Biochemist: How does a binder grip an exposed sheet where charged and greasy side chains lie next to each other? That is the problem this site on Shewanella denitrificans ApaG poses for a 68-residue minibinder.

The target is: MSFPIDSIKIKVESHFLAQQSSLLEGKYVFSYTVTIVNLSDINVTLKSRHWIITDANGAESQVKGPGVVGETPTIAPNNAYQYTSGTVFETPVGFMHGRYTMESGLGETFEASIPSFRLAMPGVMQ

The starting binder is: MKDYKKYEDKRVVLTIIEDGKIKEYENALVIEVSEKGDVVAVFFNDEGKAKAVKKPDEDVELEPYVPN

In silico complex, binder last:
């Protein structure tokens, strides 16, 4: 394995979408914005995603699929790719983590880990 | 050595020198600040493309970004 995987940095920011949420119906809607940075000197292409999603009751679900937001972006050296997507929880707090399957410009396939992040309605247990 | 670790994972105003000119980028995201003080940040250039820099802390200025 020759691609330096640690040259791919991933950051996730989440936001609670109050107007799309319904506390009475137990629907807690969040957006999350992912930033993927390529610090290597080789192009990388995002091929697929795998999310592991856990609510506050410990219920786990998974999302797998090609690309992100309908794209399989190629990220050039010293460039970043940013996208926003959404998720709905039945609890006011939840967690997500996962991985991207990526391909280097040299044809090597590797996985980049997405660090766990918390999604929480404002004011819930700091 | 600047104490920029506090900006990790935060939106900032990023100031760097590009081609001998001072450039300022609002709403930049700090991805990582190493123990050595290297700053990795993402900003959008004048064409709207997301770019990244990795620079020692003496080569960048970071200020809080306060959107209103």
């Amino acid at each position: 394995m020759s691609f330096p995987i640690d040259s791919i940095k991933i950051k996730v920011e989440s936001h609670f979408l109050a107007q799309q949420s319904s506390l009475l119906e137990g629907k807690y809607v969040f957006s999350y914005t992912v930033t993927i940075v390529n610090l290597s000197d080789i192009n990388v292409t995002l091929k697929s995603r795998h999310w592991i999603i856990t609510d506050a009751n410990g219920a786990e679900s998974q999302v797998k699929g090609p690309g992100v937001v309908g794209e399989t972006p190629t990220i050039a050296p010293n460039n970043a790719y940013q996208y926003t997507s959404g998720t709905v929880f039945e609890t006011p707090v939840g967690f997500m983590h996962g991985r991207y399957t990526m391909e280097s410009g040299l044809g090597e396939t590797f996985e980049a880990s997405i660090p766990s992040f918390r999604l929480a309605m404002p004011g819930v247990m700091q | 050595m600047k104490d920029y670790k506090k900006y990790e994972d935060k939106r900032v105003v990023l100031t760097i020198i590009e081609d001998g000119k001072i450039k300022e980028y609002e709403n930049a995201l700090v991805i990582e600040v190493s123990e050595k003080g290297d700053v990795v940040a993402v900003f959008f250039n004048d064409e709207g493309k997301a770019k990244a820099v990795k620079k020692p802390d003496e080569d960048v200025e970071l200020e809080p970004y306060v959107p209103n």

Structural biologist: Every structure and every effect on binding here comes from computation, not from experiment. At the start, the binder's first two strands pair charges with the target's Lys9, Lys11 and Glu13. Its second and third supply nonpolar contacts around target Thr35, Val37 and Leu39, and its fourth forms backbone hydrogen bonds with target Asn78 and Ala80. This design is our reference until a candidate outranks it and takes over.

Biochemist: What does the swap Arg11Lys do in the binder's first strand?

Structural biologist: It is predicted to weaken binding. Arginine forms a salt bridge with target Glu13, which lysine hardly reaches, and the binder's Asp9 and Leu29 lose packing too. The charge is unchanged, so arginine's length and broad guanidinium group probably matter.

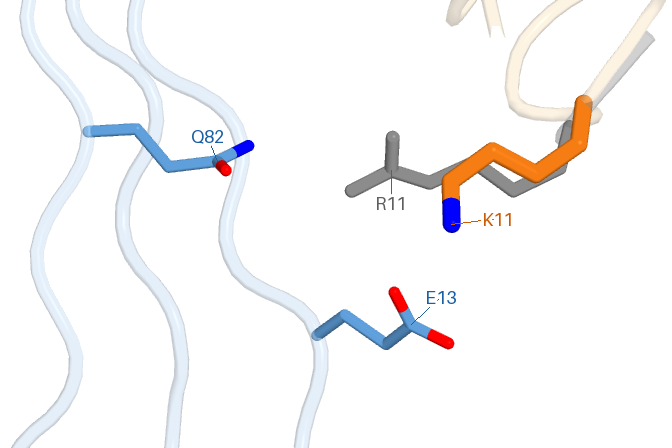
Arg11Lys is shown near target Glu13 and Gln82, with the old side chain gray, the new one orange and target residues blue. Only one of the repeated predictions is pictured each time, with dashes for its possible hydrogen bonds; the discussion ignores those that don't recur across predictions.

Biochemist: And Ala52Thr, in the fourth strand?

Structural biologist: That candidate ranks lower. Alanine's backbone hydrogen-bonds to that of target Asn78, whereas with threonine the binder cannot be placed reliably. A branched side chain may crowd the closely paired strands.

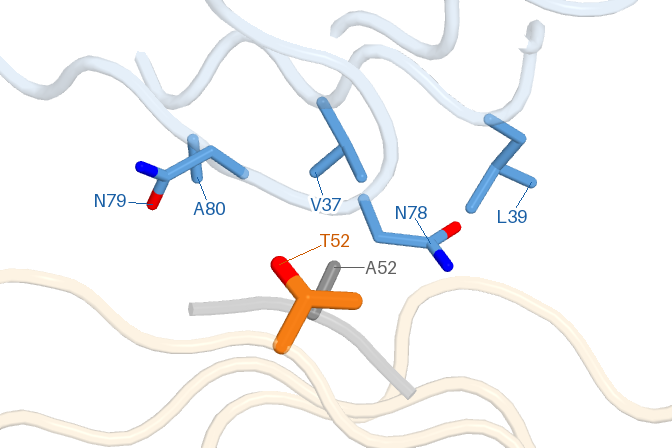
Ala52Thr is shown with target Val37, Leu39, Asn78, Asn79 and Ala80.

Biochemist: How does Ile31Glu fare in the second strand?

Structural biologist: By the model, it is far less likely to bind. Isoleucine rests against target Val37, Lys9 and Lys11, and glutamate leaves no convincing bound arrangement. Lysines might seem to invite an acid, but their stems are hydrocarbon, and this spot appears to need a nonpolar partner.

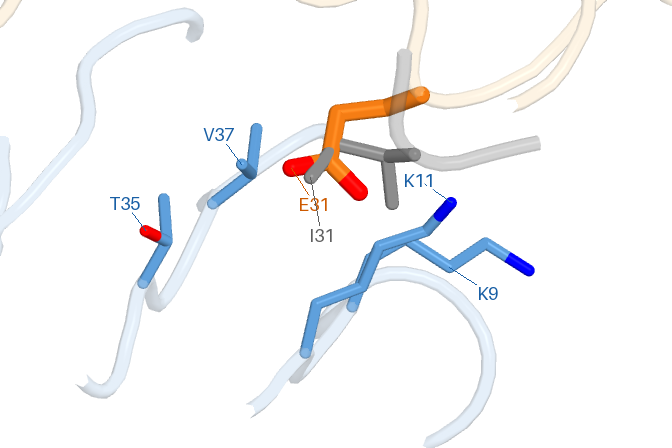
Ile31Glu is shown with target Lys9, Lys11, Thr35 and Val37.

Biochemist: What about Asp38Ile, in the third strand?

Structural biologist: It ranks slightly higher and becomes the reference. Neither residue keeps in contact with the target, but the binder's Val42 now packs against target Val37, so any benefit is probably indirect.

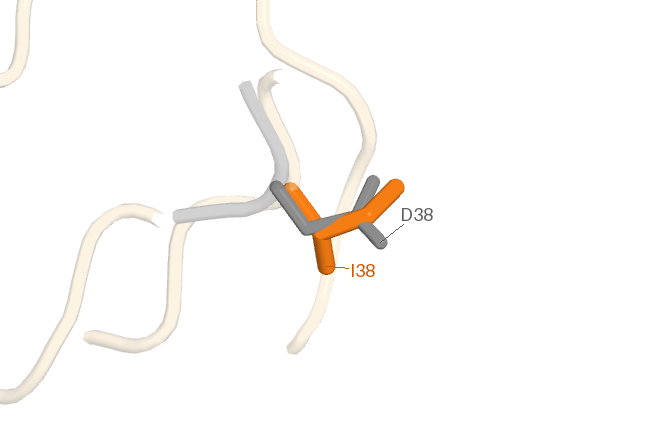
Asp38Ile is shown with no target residue close enough to draw.

Biochemist: What follows from Lys51Glu, in the fourth strand?

Structural biologist: Weaker binding is predicted. Lysine hydrogen-bonds to target Asn79, while glutamate only grazes it and Asn78. Binder Ala52 gains packing on Asn79, but the backbone bond from binder Ala50 to target Ala80 disappears, along with some packing by binder Leu29 and Val42. The acid may unsettle the strand pairing.

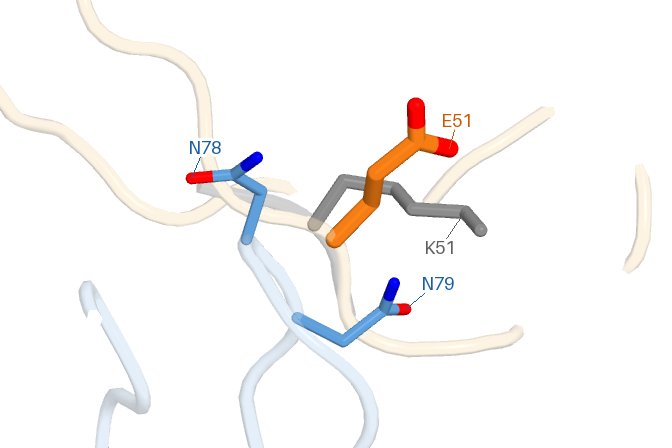
Lys51Glu is shown beside target Asn78 and Asn79.

Biochemist: And the loop swap Asp19Lys?

Structural biologist: This candidate is predicted to bind more tightly, so Lys19 joins Ile38 in the reference. The swap reverses a charge, but neither side chain steadily touches the target, and the contacts don't explain the gain.

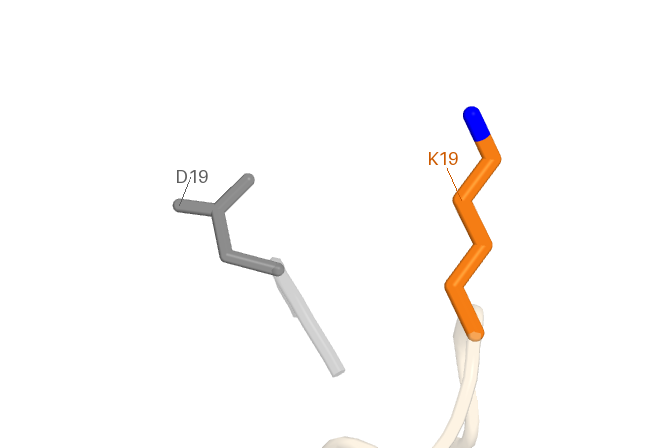
Asp19Lys is shown with the old binder laid onto the new pose and no target residue near enough to draw.

Biochemist: Back in the first strand, what does Asp9Gln do?

Structural biologist: It is predicted to weaken binding greatly. Aspartate packs against target Lys11 and forms a salt bridge with it. Neutral glutamine keeps the packing and offers a hydrogen bond instead. Binder Leu29 gains contact with that lysine, but binder Ile31 loses its packing and backbone hydrogen bond there, and binder Phe44 leaves target Gln82. The cost may lie partly in this wider rearrangement.

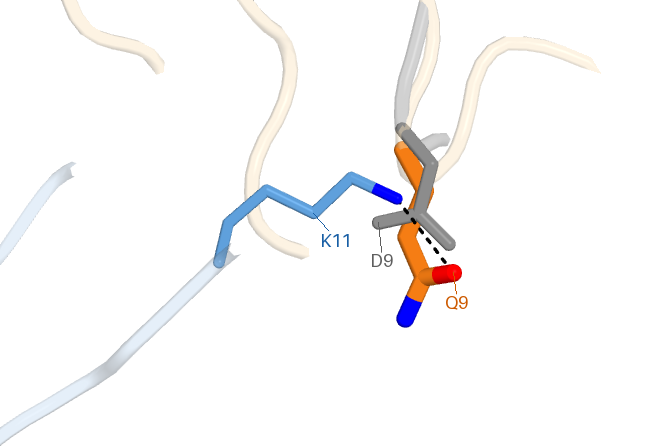
Asp9Gln is shown beside target Lys11.

Biochemist: And Asp9Trp?

Structural biologist: It ranks far lower than the reference. Tryptophan spreads over target Lys11, Val12 and Glu13 without the salt bridge. Although binder Ala52 gains contact with target Asn79, binder Leu29 loses target Glu13 and Thr35, and binder Ile31 loses its backbone bond to Lys11. The large ring plausibly displaces its neighbors.

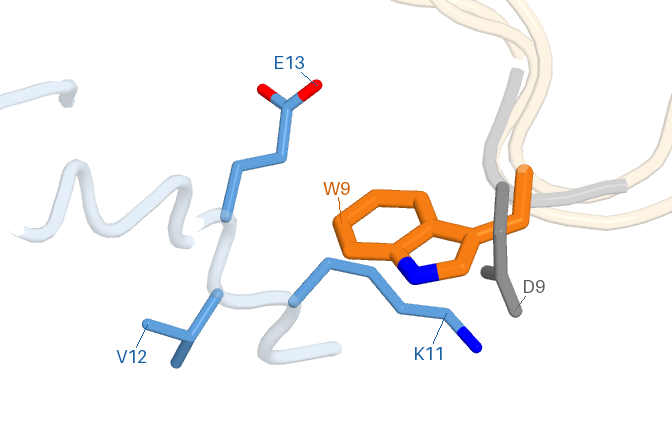
Asp9Trp is shown with target Lys11, Val12 and Glu13.

Biochemist: How does Glu58Asp, in a loop, compare?

Structural biologist: The swap is predicted to be damaging. Neither acid has a lasting target contact, yet packing is lost between binder Leu29 and target Glu13, and between binder Ala52 and target Asn78. How a shorter side chain here causes that is unclear.

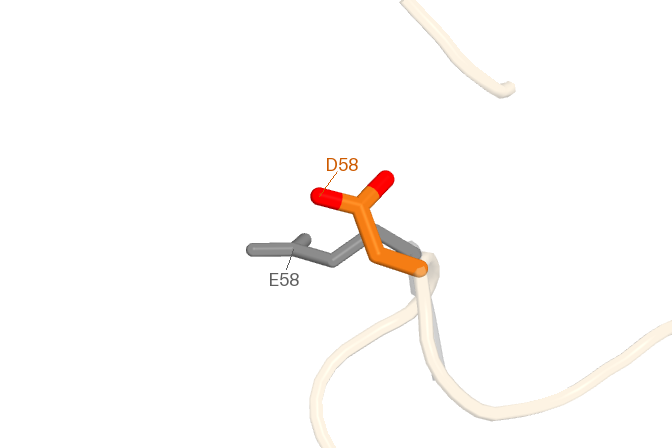
Glu58Asp is shown with no target residue within drawing distance.

Biochemist: What if Arg11Asn, Ile31Lys and Glu32Gln come together, across the first two strands?

Structural biologist: The model makes binding far less likely. In the reference, Arg11 and Glu32 form salt bridges with target Glu13 and Lys9, while Ile31 covers target Lys9, Lys11 and Val37. The candidate has no trustworthy placement. Removing those charge pairs and putting a positive charge beside lysines could each hurt, but their shares cannot be separated.

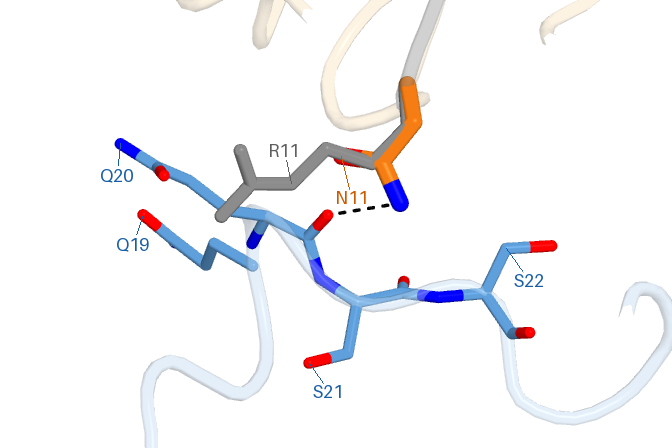
Arg11Asn is shown with target Gln19, Gln20, Ser21 and Ser22, with the old binder laid onto the new pose.

Biochemist: What happens with Lys51His?

Structural biologist: It is predicted to bind much more weakly. Histidine retains the hydrogen bond to target Asn79, so that bond is not sufficient. Binder Phe44 and Ala52 lose their packing against target Gln82 and Asn78, respectively, suggesting that a rigid ring fits here less easily than a flexible chain.

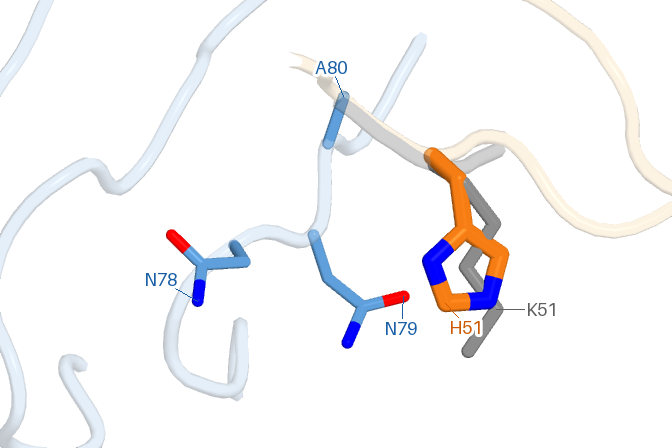
Lys51His is shown with target Asn78, Asn79 and Ala80.

Biochemist: And next door, Ala50Met?

Structural biologist: That is predicted to be slightly advantageous, and it enters the reference. Methionine keeps alanine's backbone bond and packing with target Ala80 and also reaches target Gln82. Binder Lys54 gains contact with target Leu39, while binder Leu29 and Phe44 lose packing on target Thr35 and Gln82. This trade may be why the gain is small.

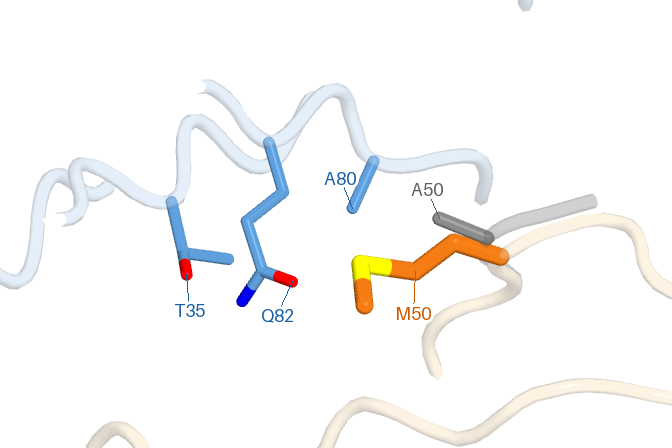
Ala50Met is shown with target Thr35, Ala80 and Gln82.

Biochemist: What does Phe44Thr do in the third strand?

Structural biologist: It is predicted to be tolerated, ranking about level, and the reference keeps phenylalanine. By now the ring only brushes target Gln82, and threonine makes no stable contact, so there seems little to lose. Binder Ile31, Val42 and Lys54 shed some packing without evident cost.

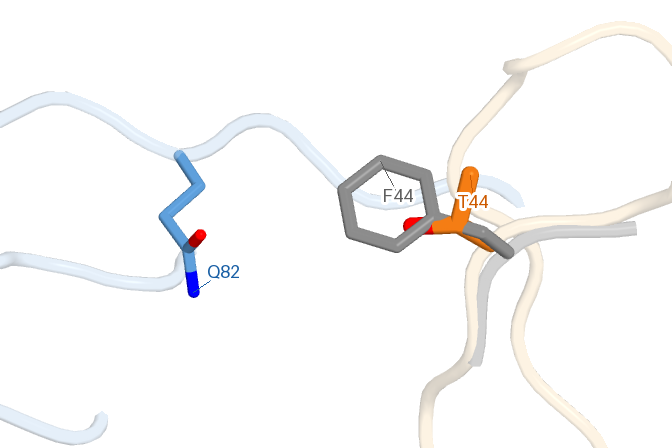
Phe44Thr is shown near target Gln82.

Biochemist: How about Lys51Gln?

Structural biologist: Predicted binding is essentially unchanged, and lysine stays. Glutamine gives up the hydrogen bond to target Asn79, merely skimming it and Asn78, and binder Lys54 loses target Leu39. That bond therefore looks dispensable. Given the glutamate and histidine results, flexibility without negative charge may be what counts.

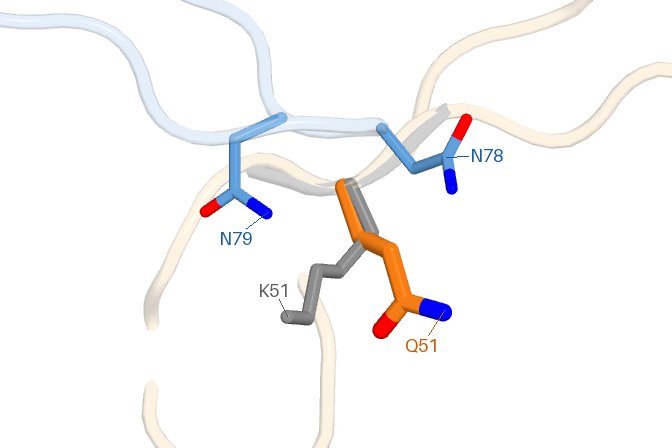
Lys51Gln is shown beside target Asn78 and Asn79.

Biochemist: What about Met1Leu, Asp9Gly and Tyr65Trp together?

Structural biologist: They are predicted to strengthen binding, and all three are carried forward. Binder positions 1 and 65 lie in loops, with no persistent target contact before or after. Glycine gives up the salt bridge and scarcely meets target Lys11, while binder Ile31 shifts its packing from that lysine to target Thr35. No single swap can take the credit, but the Asp9 bridge is evidently not essential in this combination.

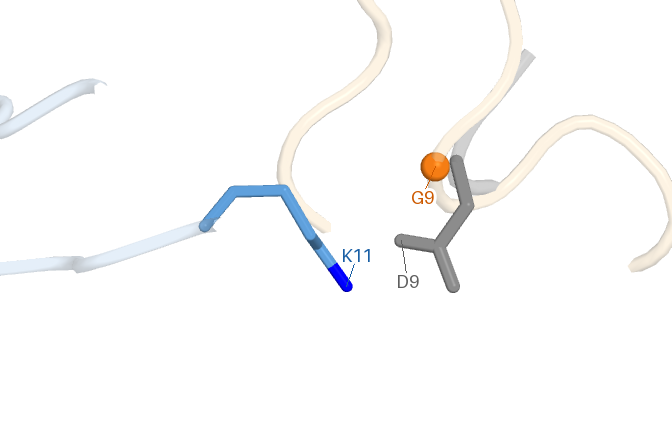
Asp9Gly is shown beside target Lys11.

Biochemist: Which design ranks highest overall?

Structural biologist: That last candidate, carrying Met1Leu, Asp9Gly, Asp19Lys, Asp38Ile, Ala50Met and Tyr65Trp. It ranks far higher than the start, with moderate confidence in its predicted interface.

Its sequence is: LKDYKKYEGKRVVLTIIEKGKIKEYENALVIEVSEKGIVVAVFFNDEGKMKAVKKPDEDVELEPWVPN

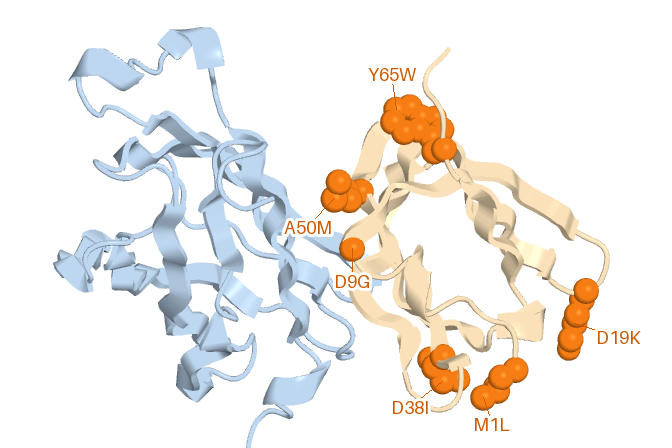
The final complex is shown with the target pale blue, the binder pale orange and side chains that differ from the start as orange spheres.

Biochemist: So what does this target want from a binder?

Structural biologist: The predictions favor a nonpolar center bordered by complementary charges. Binder Ile31 covers target Lys9, Thr35 and Val37, supported by binder Leu29, Val40 and Val42, which no candidate varies. Binder Arg11 and Glu32 pair with target Glu13 and Lys9, and arginine is preferred to lysine at 11.

They also favor backbone pairing from binder positions 50 and 52 to target Ala80 and Asn78, with methionine slightly preferred at 50, lysine or glutamine at 51, and a small alanine at 52. Binder position 44 is more forgiving, and Lys19 and, slightly, Ile38 help without steady contact.

On the binder, the predictions argue against charge at 31, threonine at 52, glutamate or histidine at 51, and aspartate at 58. Position 9 accepts aspartate, or glycine alongside its companion swaps, but glutamine and tryptophan are best avoided there.